# A nanobody against a Sphingobacterium DUF4905 protein

This site posed a problem of mixed chemistry. Its strands and loops offered aromatic and aliphatic side chains interspersed with charged ones, so a binder had to cover oily surface without burying polar groups unpaired. The target was a DUF4905 domain-containing protein from Sphingobacterium, possibly a single domain of it. All structures and effects described here came from computation, not from experiment.

Target sequence: MANQIISKAFNALFTYPIWRIEVDATHRLIAIETRNPDDTFPYFNVITFEGDQVLRDFRGISKEWVLAGIQCQKLVLKKISSHSPSDAGIQVVDCYDPTQQETWFNYIFLGMADQRIILRPKMIEDGLQQFLNLNTMTMEAKNDRSVKPFDSSIVYPVIYNGKIPQFLADFTMDDEVWINVLNDYFIWAFYEKTNNNHFQIRIVRSTKDELLESAVVVSQLSLKFFSIYFMVGKQIFLLTDNKREFVSYLV

Starting nanobody: QVQLQESGGGLVQAGGSLRLSCAASGRTFSIKIMGWFRQAPGKEREFVAAILLRNGRTNYADSVKGRFTISRDNAKNTVYLQMNSLKPEDTAVYYCAANDYVLLLIGFYYWGQGTQVTVSS

Co-folded model of the target and the binder:
């Protein structure tokens, strides 16, 4: 029991299916876009890395609003449109007090930098890019060389292309095997086919030569995901088949 | 904003082949995944295939696995769906979809207008 590291951190259930996930690793917050399947209307959620609800079902301005990011304890939303030449619209919402919010309909979201939104005015097609400082909520010229690129701290496992180690030989892996390294251990992940076209996800922790621990972390999947999990620090995050549950394990 | 235009649909006999194309235009540098969905009359839209643009990794619905192949040409911002061994049940409007997010195979934000594929027996 002292070496049981693979343990469930949380299982969070959302009102609607999950569409997008963004992470603030510094403040240990996760932003989650969900949409009502009946009308595709967006609702935004924020939870801690422990699964505690910080913001629940924050209603989007319209169907065209999507999750753009989360930083500095602020939820960042952007407008996209399939019916307009312009994707202008940015909303920033304090995660802990959503009444503290601001919306700009005249700026186009271009991306995230460290503690900043990169944006430009919609009226100037190739206009100068600016920053919105997420700590001060003020606009800045995008010429400050001290501003670092955004680092999500998200780590994805990679597909293992080598010879499968013997300690994994007894598993019924379906398709590729994924690998990551954490604290001198290897973290393996793969799908296992179960009866009747369902899959489960197994995580294996090992040394170079020896299996240490194995756990099934998600079961009853009818589909495989492109990314079998994502990781921040020692914590992995996964979806379940209904796409309304967000599951996390410490590894 | 991103615009998607499908082409290559048409009428084909059962057992035949057809190749669909989807060209992306506009702000395509942010697109990370493209895919195909289909909708038969009176049915819900269903997933067919998707491809990650960065590394070419693919995913297929079980109903088309082994018969359909998705591929990409990043220089042309175009993806293709090669459909072999076509069956009458493959008859549908085929839609191209795209997203600037790759974590999950859910929730595509950009859609084409669709192209009709009809497989006659």
């Amino acid at each position: 029991m002292a070496n049981q590291i693979i343990s469930k951190a949380f299982n969070a259930l959302f009102t609607y299916p999950i569409w997008r996930i963004e992470v603030d690793a510094t403040h240990r917050l996760i932003a989650i876009e969900t949409r009502n399947p009946d009308d595709t209307f967006p609702y935004f959620n924020v939870i801690t890395f422990e699964g505690d609800q910080v913001l629940r079902d924050f209603r989007g301005i319209s169907k065209e609003w999507v999750l753009a990011g989360i930083q500095c304890q602020k939820l960042v939303l952007k407008k996209i449109s399939s019916h307009s030449p312009s994707d202008a619209g940015i909303q920033v919402v304090d995660c802990y007090d959503p009444t503290q919010q601001e919306t700009w309909f005249n700026y186009i979201f271009l991306g995230m930098a460290d503690q900043r939104i990169i944006l430009r005015p919609k009226m100037i097609e190739d206009g100068l890019q600016q920053f919105l400082n997420l700590n001060t909520m003020t606009m800045e010229a995008k010429n400050d060389r001290s501003v670092k690129p955004f680092d999500s701290s998200i780590v994805y496992p990679v597909i293992y292309n080598g010879k499968i180690p013997q300690f994994l030989a007894d598993f019924t892996m379906d398709d590729e095997v994924w690998i990551n390294v954490l604290n001198d251990y290897f973290i393996w992940a793969f799908y296992e086919k179960t009866n009747n076209n369902h899959f489960q996800i197994r995580i294996v922790r090992s040394t170079k030569d020896e299996l240490l621990e194995s756990a099934v972390v998600v079961s009853q999947l009818s589909l495989k995901f492109f990314s079998i999990y994502f990781m921040v620090g020692k914590q992995i995050f996964l979806l379940t088949d209904n796409k309304r549950e967000f599951v996390s394990y410490l590894v | 904003q991103v615009q998607l235009q499908e082409s290559g649909g048409g009428l084909v006999q059962a057992g035949g082949s057809l190749r669909l194309s989807c060209a992306a235009s506009g702000r395509t540098f942010s697109i990370k995944i493209m895919g195909w969905f289909r909708q038969a009359p009176g049915k819900e839209r269903e997933f067919v295939a998707a491809i990650l643009l960065r590394n070419g990794r693919t995913n297929y619905a079980d109903s088309v696995k082994g018969r359909f192949t998705i591929s990409r040409d990043n220089a042309k911002n175009t993806v293709y769906l090669q459909m072999n061994s076509l069956k009458p049940e493959d008859t549908a409007v085929y839609y191209c979809a795209a997203n600037d997010y790759v974590l999950l195979l859910i929730g595509f934000y950009y859609w084409g207008q669709g192209t009709q594929v009809t497989v006659s027996s």

Residues are numbered sequentially along each chain, not by an antibody convention. In the starting model, the binder's CDR1 and CDR2 gathered around the target's F226, while CDR3 reached the target's I18 to I21 stretch and nearby hydrophobic residues. Each mutant was made from the running best and compared with it.

## L to V at position 105

L to V at position 105 left predicted binding about the same. In CDR3, leucine had rested on the target's F226, whereas the shorter valine met I18 and W19. One hydrophobic contact apparently substituted for another, and the starting design remained the running best.

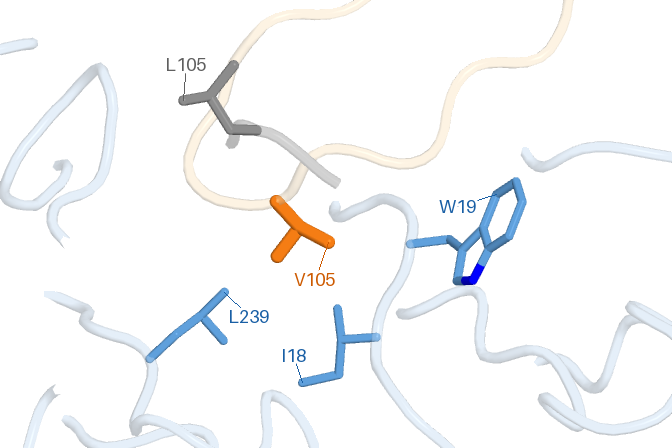
L to V at position 105 near target I18, W19 and L239, with the old binder laid onto the new pose (old side chain gray, new orange, target blue). Dashes in these pictures mark polar contacts in a single prediction; only those that persist from model to model count as bonds in the text.

## F to Y at position 108

The mutant with F to Y at position 108 was predicted to bind about as strongly as the running best. Either CDR3 ring only grazed the target's W19, so the added hydroxyl likely had little to act on. The mutant was set aside.

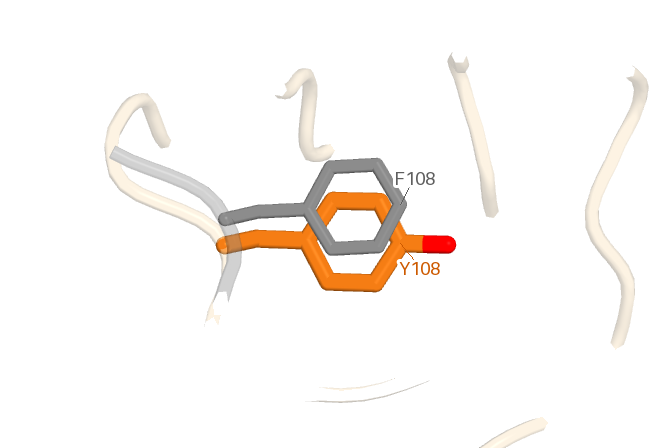
F to Y at position 108, with no target residue close enough to be drawn.

## I to V at position 106

I to V at position 106 left the modelled complex about as stable as before. Isoleucine had lain against the target's K243, while valine lay against W19. This CDR3 position seemed to tolerate losing a methyl group, and the running best stood.

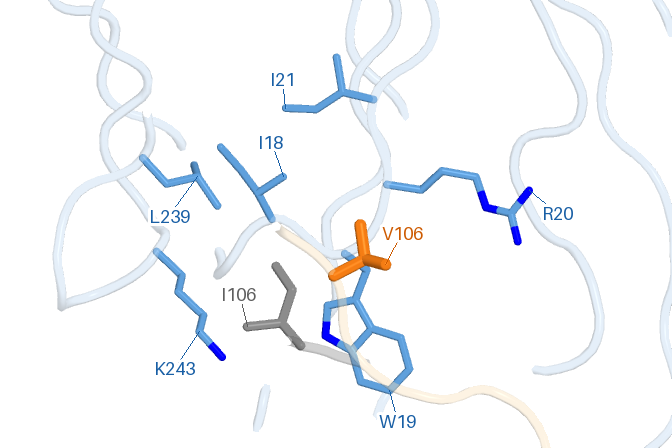
I to V at position 106 with target I18 to I21, L239 and K243.

## G to Q at position 107

After G to Q at position 107, predicted affinity was level with the running best. Glycine had only brushed the target's W19; glutamine leaned on it and hydrogen-bonded to the I18 backbone. However, the binder's L105 and I106 lost their contacts, perhaps cancelling the gain. The substitution was not kept.

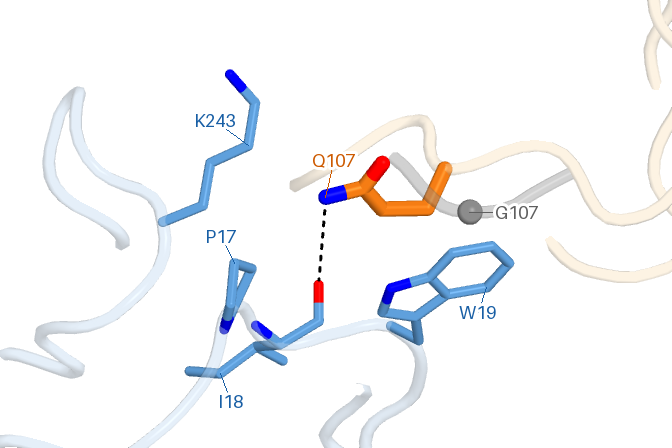
G to Q at position 107 with target P17, I18, W19 and K243.

## L to G at position 103, I to V at 106, F to Y at 108

Together, L to G at position 103, I to V at 106 and F to Y at 108 improved predicted binding, and all were carried forward. Glycine gave up leucine's contacts with the target's I21 and F230. The binder's V102 and V106 now met the target's F226, and binder L104 formed a backbone hydrogen bond with it, while Y108 stayed peripheral.

The substitutions at 106 and 108 had each been neutral alone, which suggested that glycine let CDR3 settle differently. It was never tested alone, however, so the gain belonged to the combination.

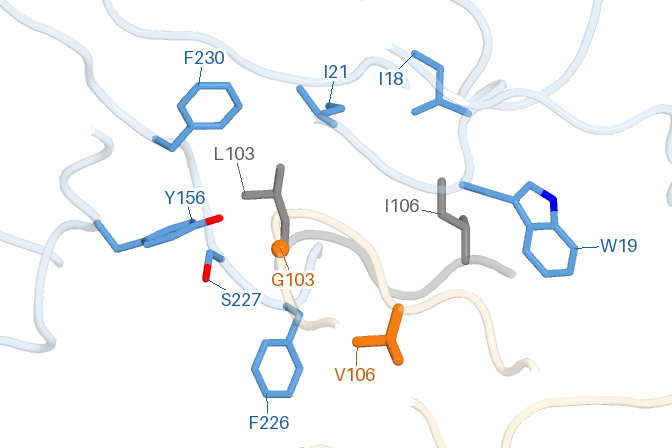
L to G at position 103 and I to V at 106 with target I18, W19, I21, Y156, F226, S227 and F230.

## R to I at position 57, Y to L at 109, Y to F at 110

R to I at position 57, Y to L at 109 and Y to F at 110 made predicted binding far worse, leaving no reliable model of the complex. In CDR2, R57 had touched the target's W178 and hydrogen-bonded to the F226 backbone. In CDR3, Y109 had covered the target's W19, V66 and I80 and hydrogen-bonded to E33, while Y110 made only light contact. Isoleucine and leucine side chains cannot supply such bonds, a plausible but unisolated cause. The mutant was dropped.

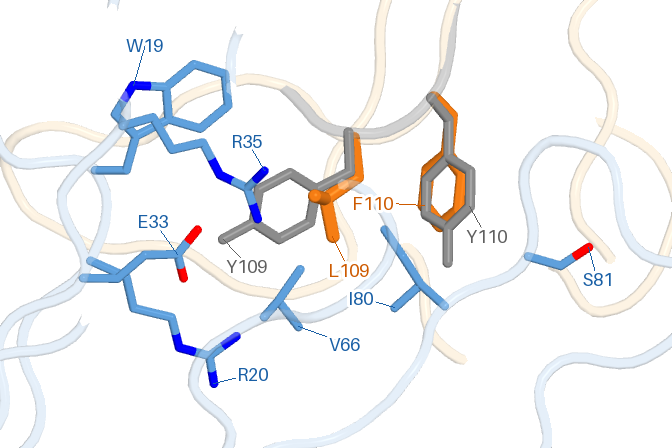
Y to L at position 109 and Y to F at 110, laid onto the earlier pose, with target W19, R20, E33, R35, V66, I80 and S81.

## Y to D at position 101

The mutant with Y to D at position 101 was expected to bind far less strongly and was discarded. The CDR3 tyrosine had lain along the target's R20 and hydrogen-bonded to the I21 backbone. Aspartate did neither and placed its negative charge near the target's E22. Lost contacts and repulsion probably both contributed.

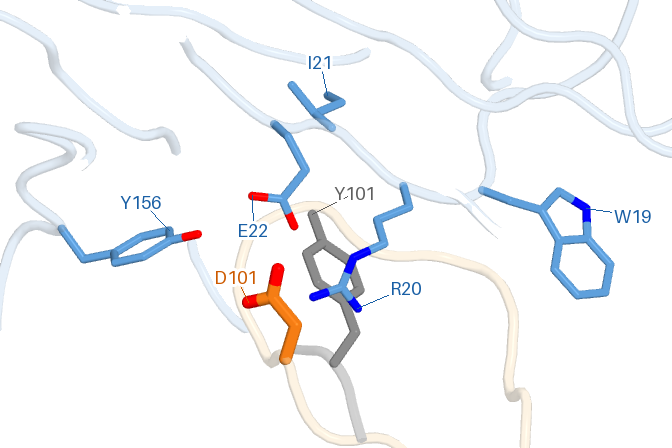
Y to D at position 101 with target W19 to E22 and Y156.

## L to G at position 105

L to G at position 105 stabilized the modelled complex, giving a new running best. Leucine had by now been resting against the target's F225, L239 and K243, whereas glycine hardly touched the target. The binder's L104 traded its backbone bond to the target's F226 for contact with I21, and binder V106 formed a backbone hydrogen bond with the target's I18. Since valine here had been neutral in the starting loop, the benefit may have required glycine's flexibility or complete lack of a side chain.

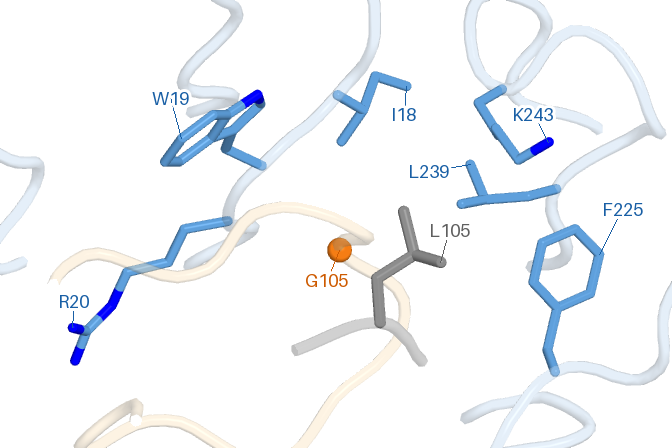
L to G at position 105 with target I18, W19, R20, F225, L239 and K243.

## V to S at position 102

After V to S at position 102, the binder showed a predicted gain in affinity and became the running best. Valine had touched the target's F226; serine instead hydrogen-bonded through its backbone to S227. The binder's Y109 also gained a hydrogen bond to the target's R20. Because the bond at 102 used the backbone, serine probably helped by letting CDR3 adjust.

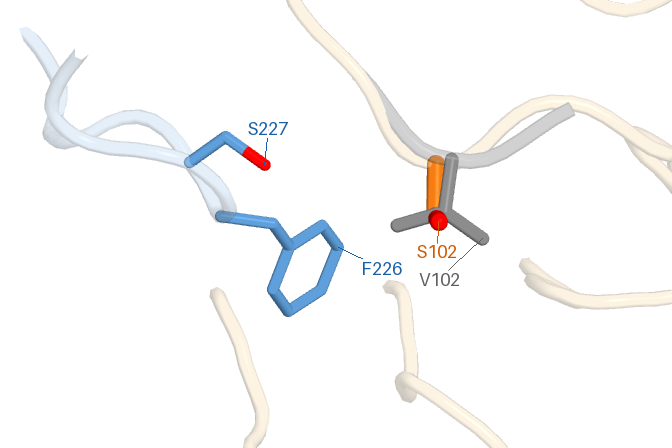
V to S at position 102 with target F226 and S227.

## I to K at position 33, A to L at 50, Y to W at 101

I to K at position 33, A to L at 50 and Y to W at 101 weakened predicted binding and were not kept. In CDR1, lysine lost isoleucine's contact with the target's F226, though leucine in CDR2 preserved alanine's. Tryptophan covered the target's W19 and R20 but lacked tyrosine's bond to the I21 backbone. Either loss could have mattered.

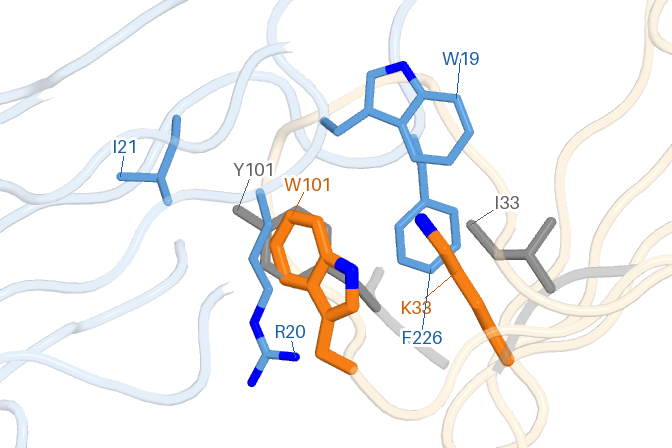
Y to W at position 101 and I to K at 33 with target W19, R20, I21 and F226.

## Y to H at position 101, G to L at 105, Y to F at 108

Y to H at position 101, G to L at 105 and Y to F at 108 made the binder's predicted binding far worse. Histidine still met the target's R20 but lost the I21 bond, and the ring at 108 stayed peripheral. Leucine returned to the target's F225 and L239, while binder V106 lost its backbone bond to the target's I18. This agreed with earlier results at 101 and 105 without separating their effects, and the running best stood.

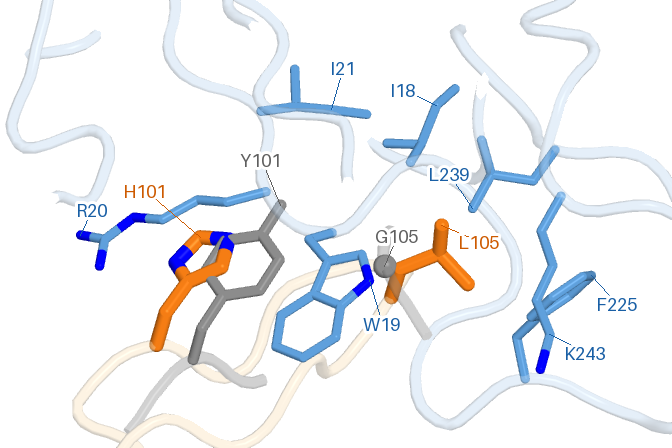
Y to H at position 101 and G to L at 105 with target I18 to I21, F225, L239 and K243.

## L to F at position 104

The mutant with L to F at position 104 was predicted to bind less strongly and was set aside. Leucine had nestled among the target's I21, S227, F230, L238 and L239. Phenylalanine exchanged I21 for Y229, and the binder's S102 lost its bond to the target's S227. The larger, flat ring may have displaced the loop.

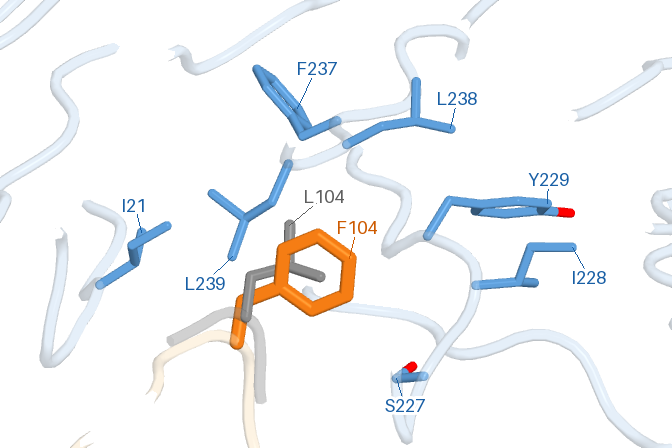
L to F at position 104 with target I21, S227, I228, Y229, F237, L238 and L239.

## R to H at position 27, L to F at 52, Y to I at 110

R to H at position 27, L to F at 52 and Y to I at 110 greatly destabilized the predicted complex, which could no longer be modelled with confidence. The binder's R27 had only skimmed the target's D87, while L52 had contacted F226 and Y110 had contacted I80. Crowding at F226 or lost cover over I80 was plausible, but neither was established. None was kept.

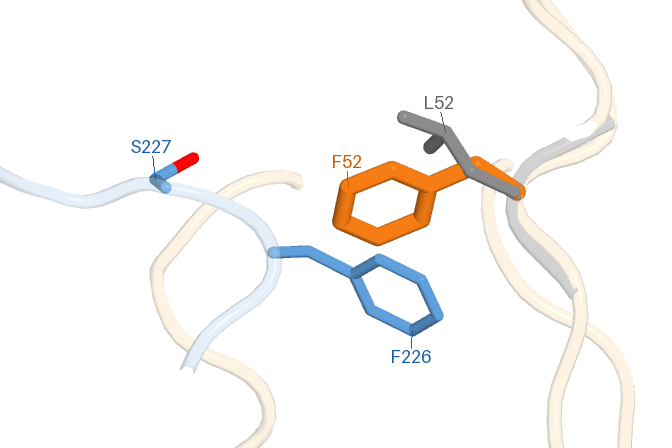
L to F at position 52, laid onto the earlier pose, with target F226 and S227.

## G to N at position 103

After G to N at position 103, predicted affinity fell, so glycine stayed. Glycine had lain lightly near the target's Y156 and S227, while asparagine touched Y156 and hydrogen-bonded to it. These added contacts did not explain the loss. A side chain here may have strained the loop.

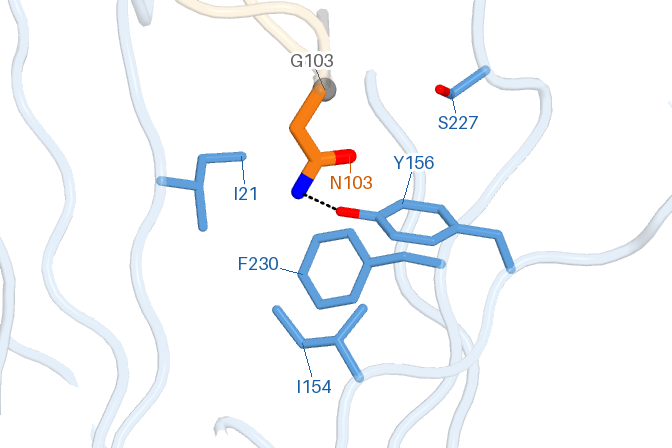
G to N at position 103 with target I21, I154, Y156, S227 and F230.

## N to Y at position 59, G to Q at 103, V to F at 106

N to Y at position 59, G to Q at 103 and V to F at 106 sharply weakened predicted binding and were discarded. In CDR2, tyrosine lost asparagine's hydrogen bond to the target's K224 backbone. Glutamine engaged the target's Y156, and phenylalanine added contacts with F225 and L239. Meanwhile, the binder's R57 and S102 lost their bonds to the target's F226 and S227. The added bulk may collectively have pushed the loops out of register.

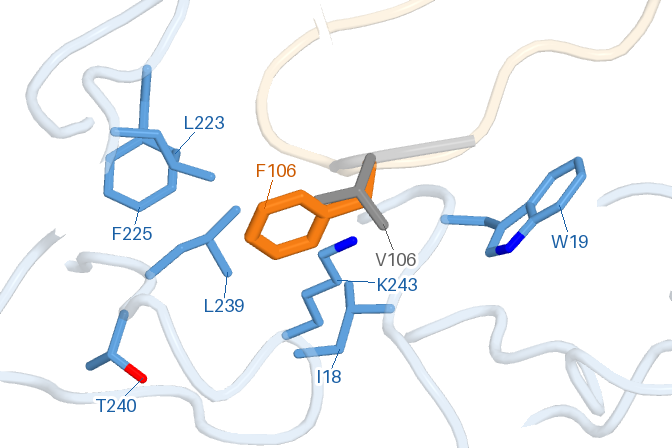
V to F at position 106 with target I18, W19, L223, F225, L239, T240 and K243.

## L to I at position 53

L to I at position 53 made no clear difference to predicted binding and was not kept. Neither CDR2 side chain made lasting contact with the target, which probably explained the tolerance.

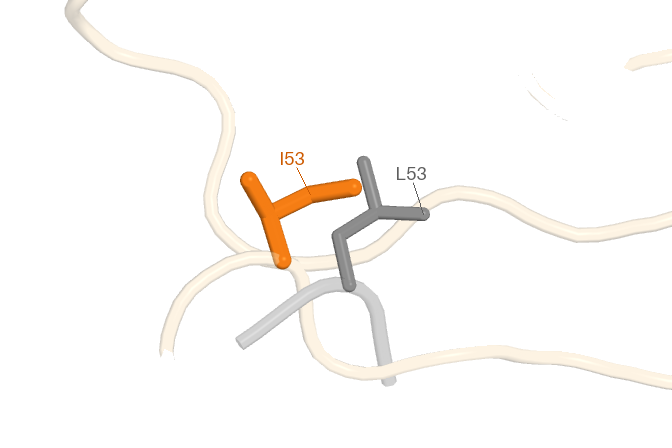
L to I at position 53, with no target residue close enough to be drawn.

## The final design

The overall best carried V to S at position 102, L to G at 103, L to G at 105, I to V at 106 and F to Y at 108, all in CDR3. It was predicted to bind far better than the start, with a confidently modelled interface.

Final nanobody: QVQLQESGGGLVQAGGSLRLSCAASGRTFSIKIMGWFRQAPGKEREFVAAILLRNGRTNYADSVKGRFTISRDNAKNTVYLQMNSLKPEDTAVYYCAANDYSGLGVGYYYWGQGTQVTVSS

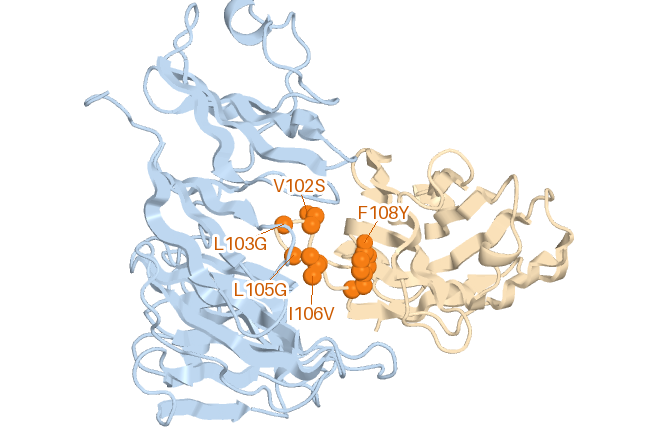
The final complex, with the target pale blue, the binder pale orange and side chains that differ from the start as orange spheres.

## What this target wants

The predictions favored a CDR3 with a leucine anchor at 104, flanked by glycines, with serine at 102. A modest aliphatic residue sufficed at 106, whose backbone paired with the target's I18. Tyrosine was favored at 101, where every replacement lost the bond to the target's I21 backbone.

The best model also kept binder D100 paired with the target's R20, Y109 bonded to R20 and E33, and Y110 against I80. The binder's aliphatic I33, A50 and L52 surrounded the target's F226, while R57 and N59 bonded to nearby backbone. These roles were less certain, since those positions were changed only in groups or not at all.

The predictions disfavored negative charge at binder position 101, an aromatic ring at 104, and filling in the glycines at 103 and 105. Extra contacts were no guarantee of improvement; a loop able to seat its anchor and pair its backbone appeared to matter more.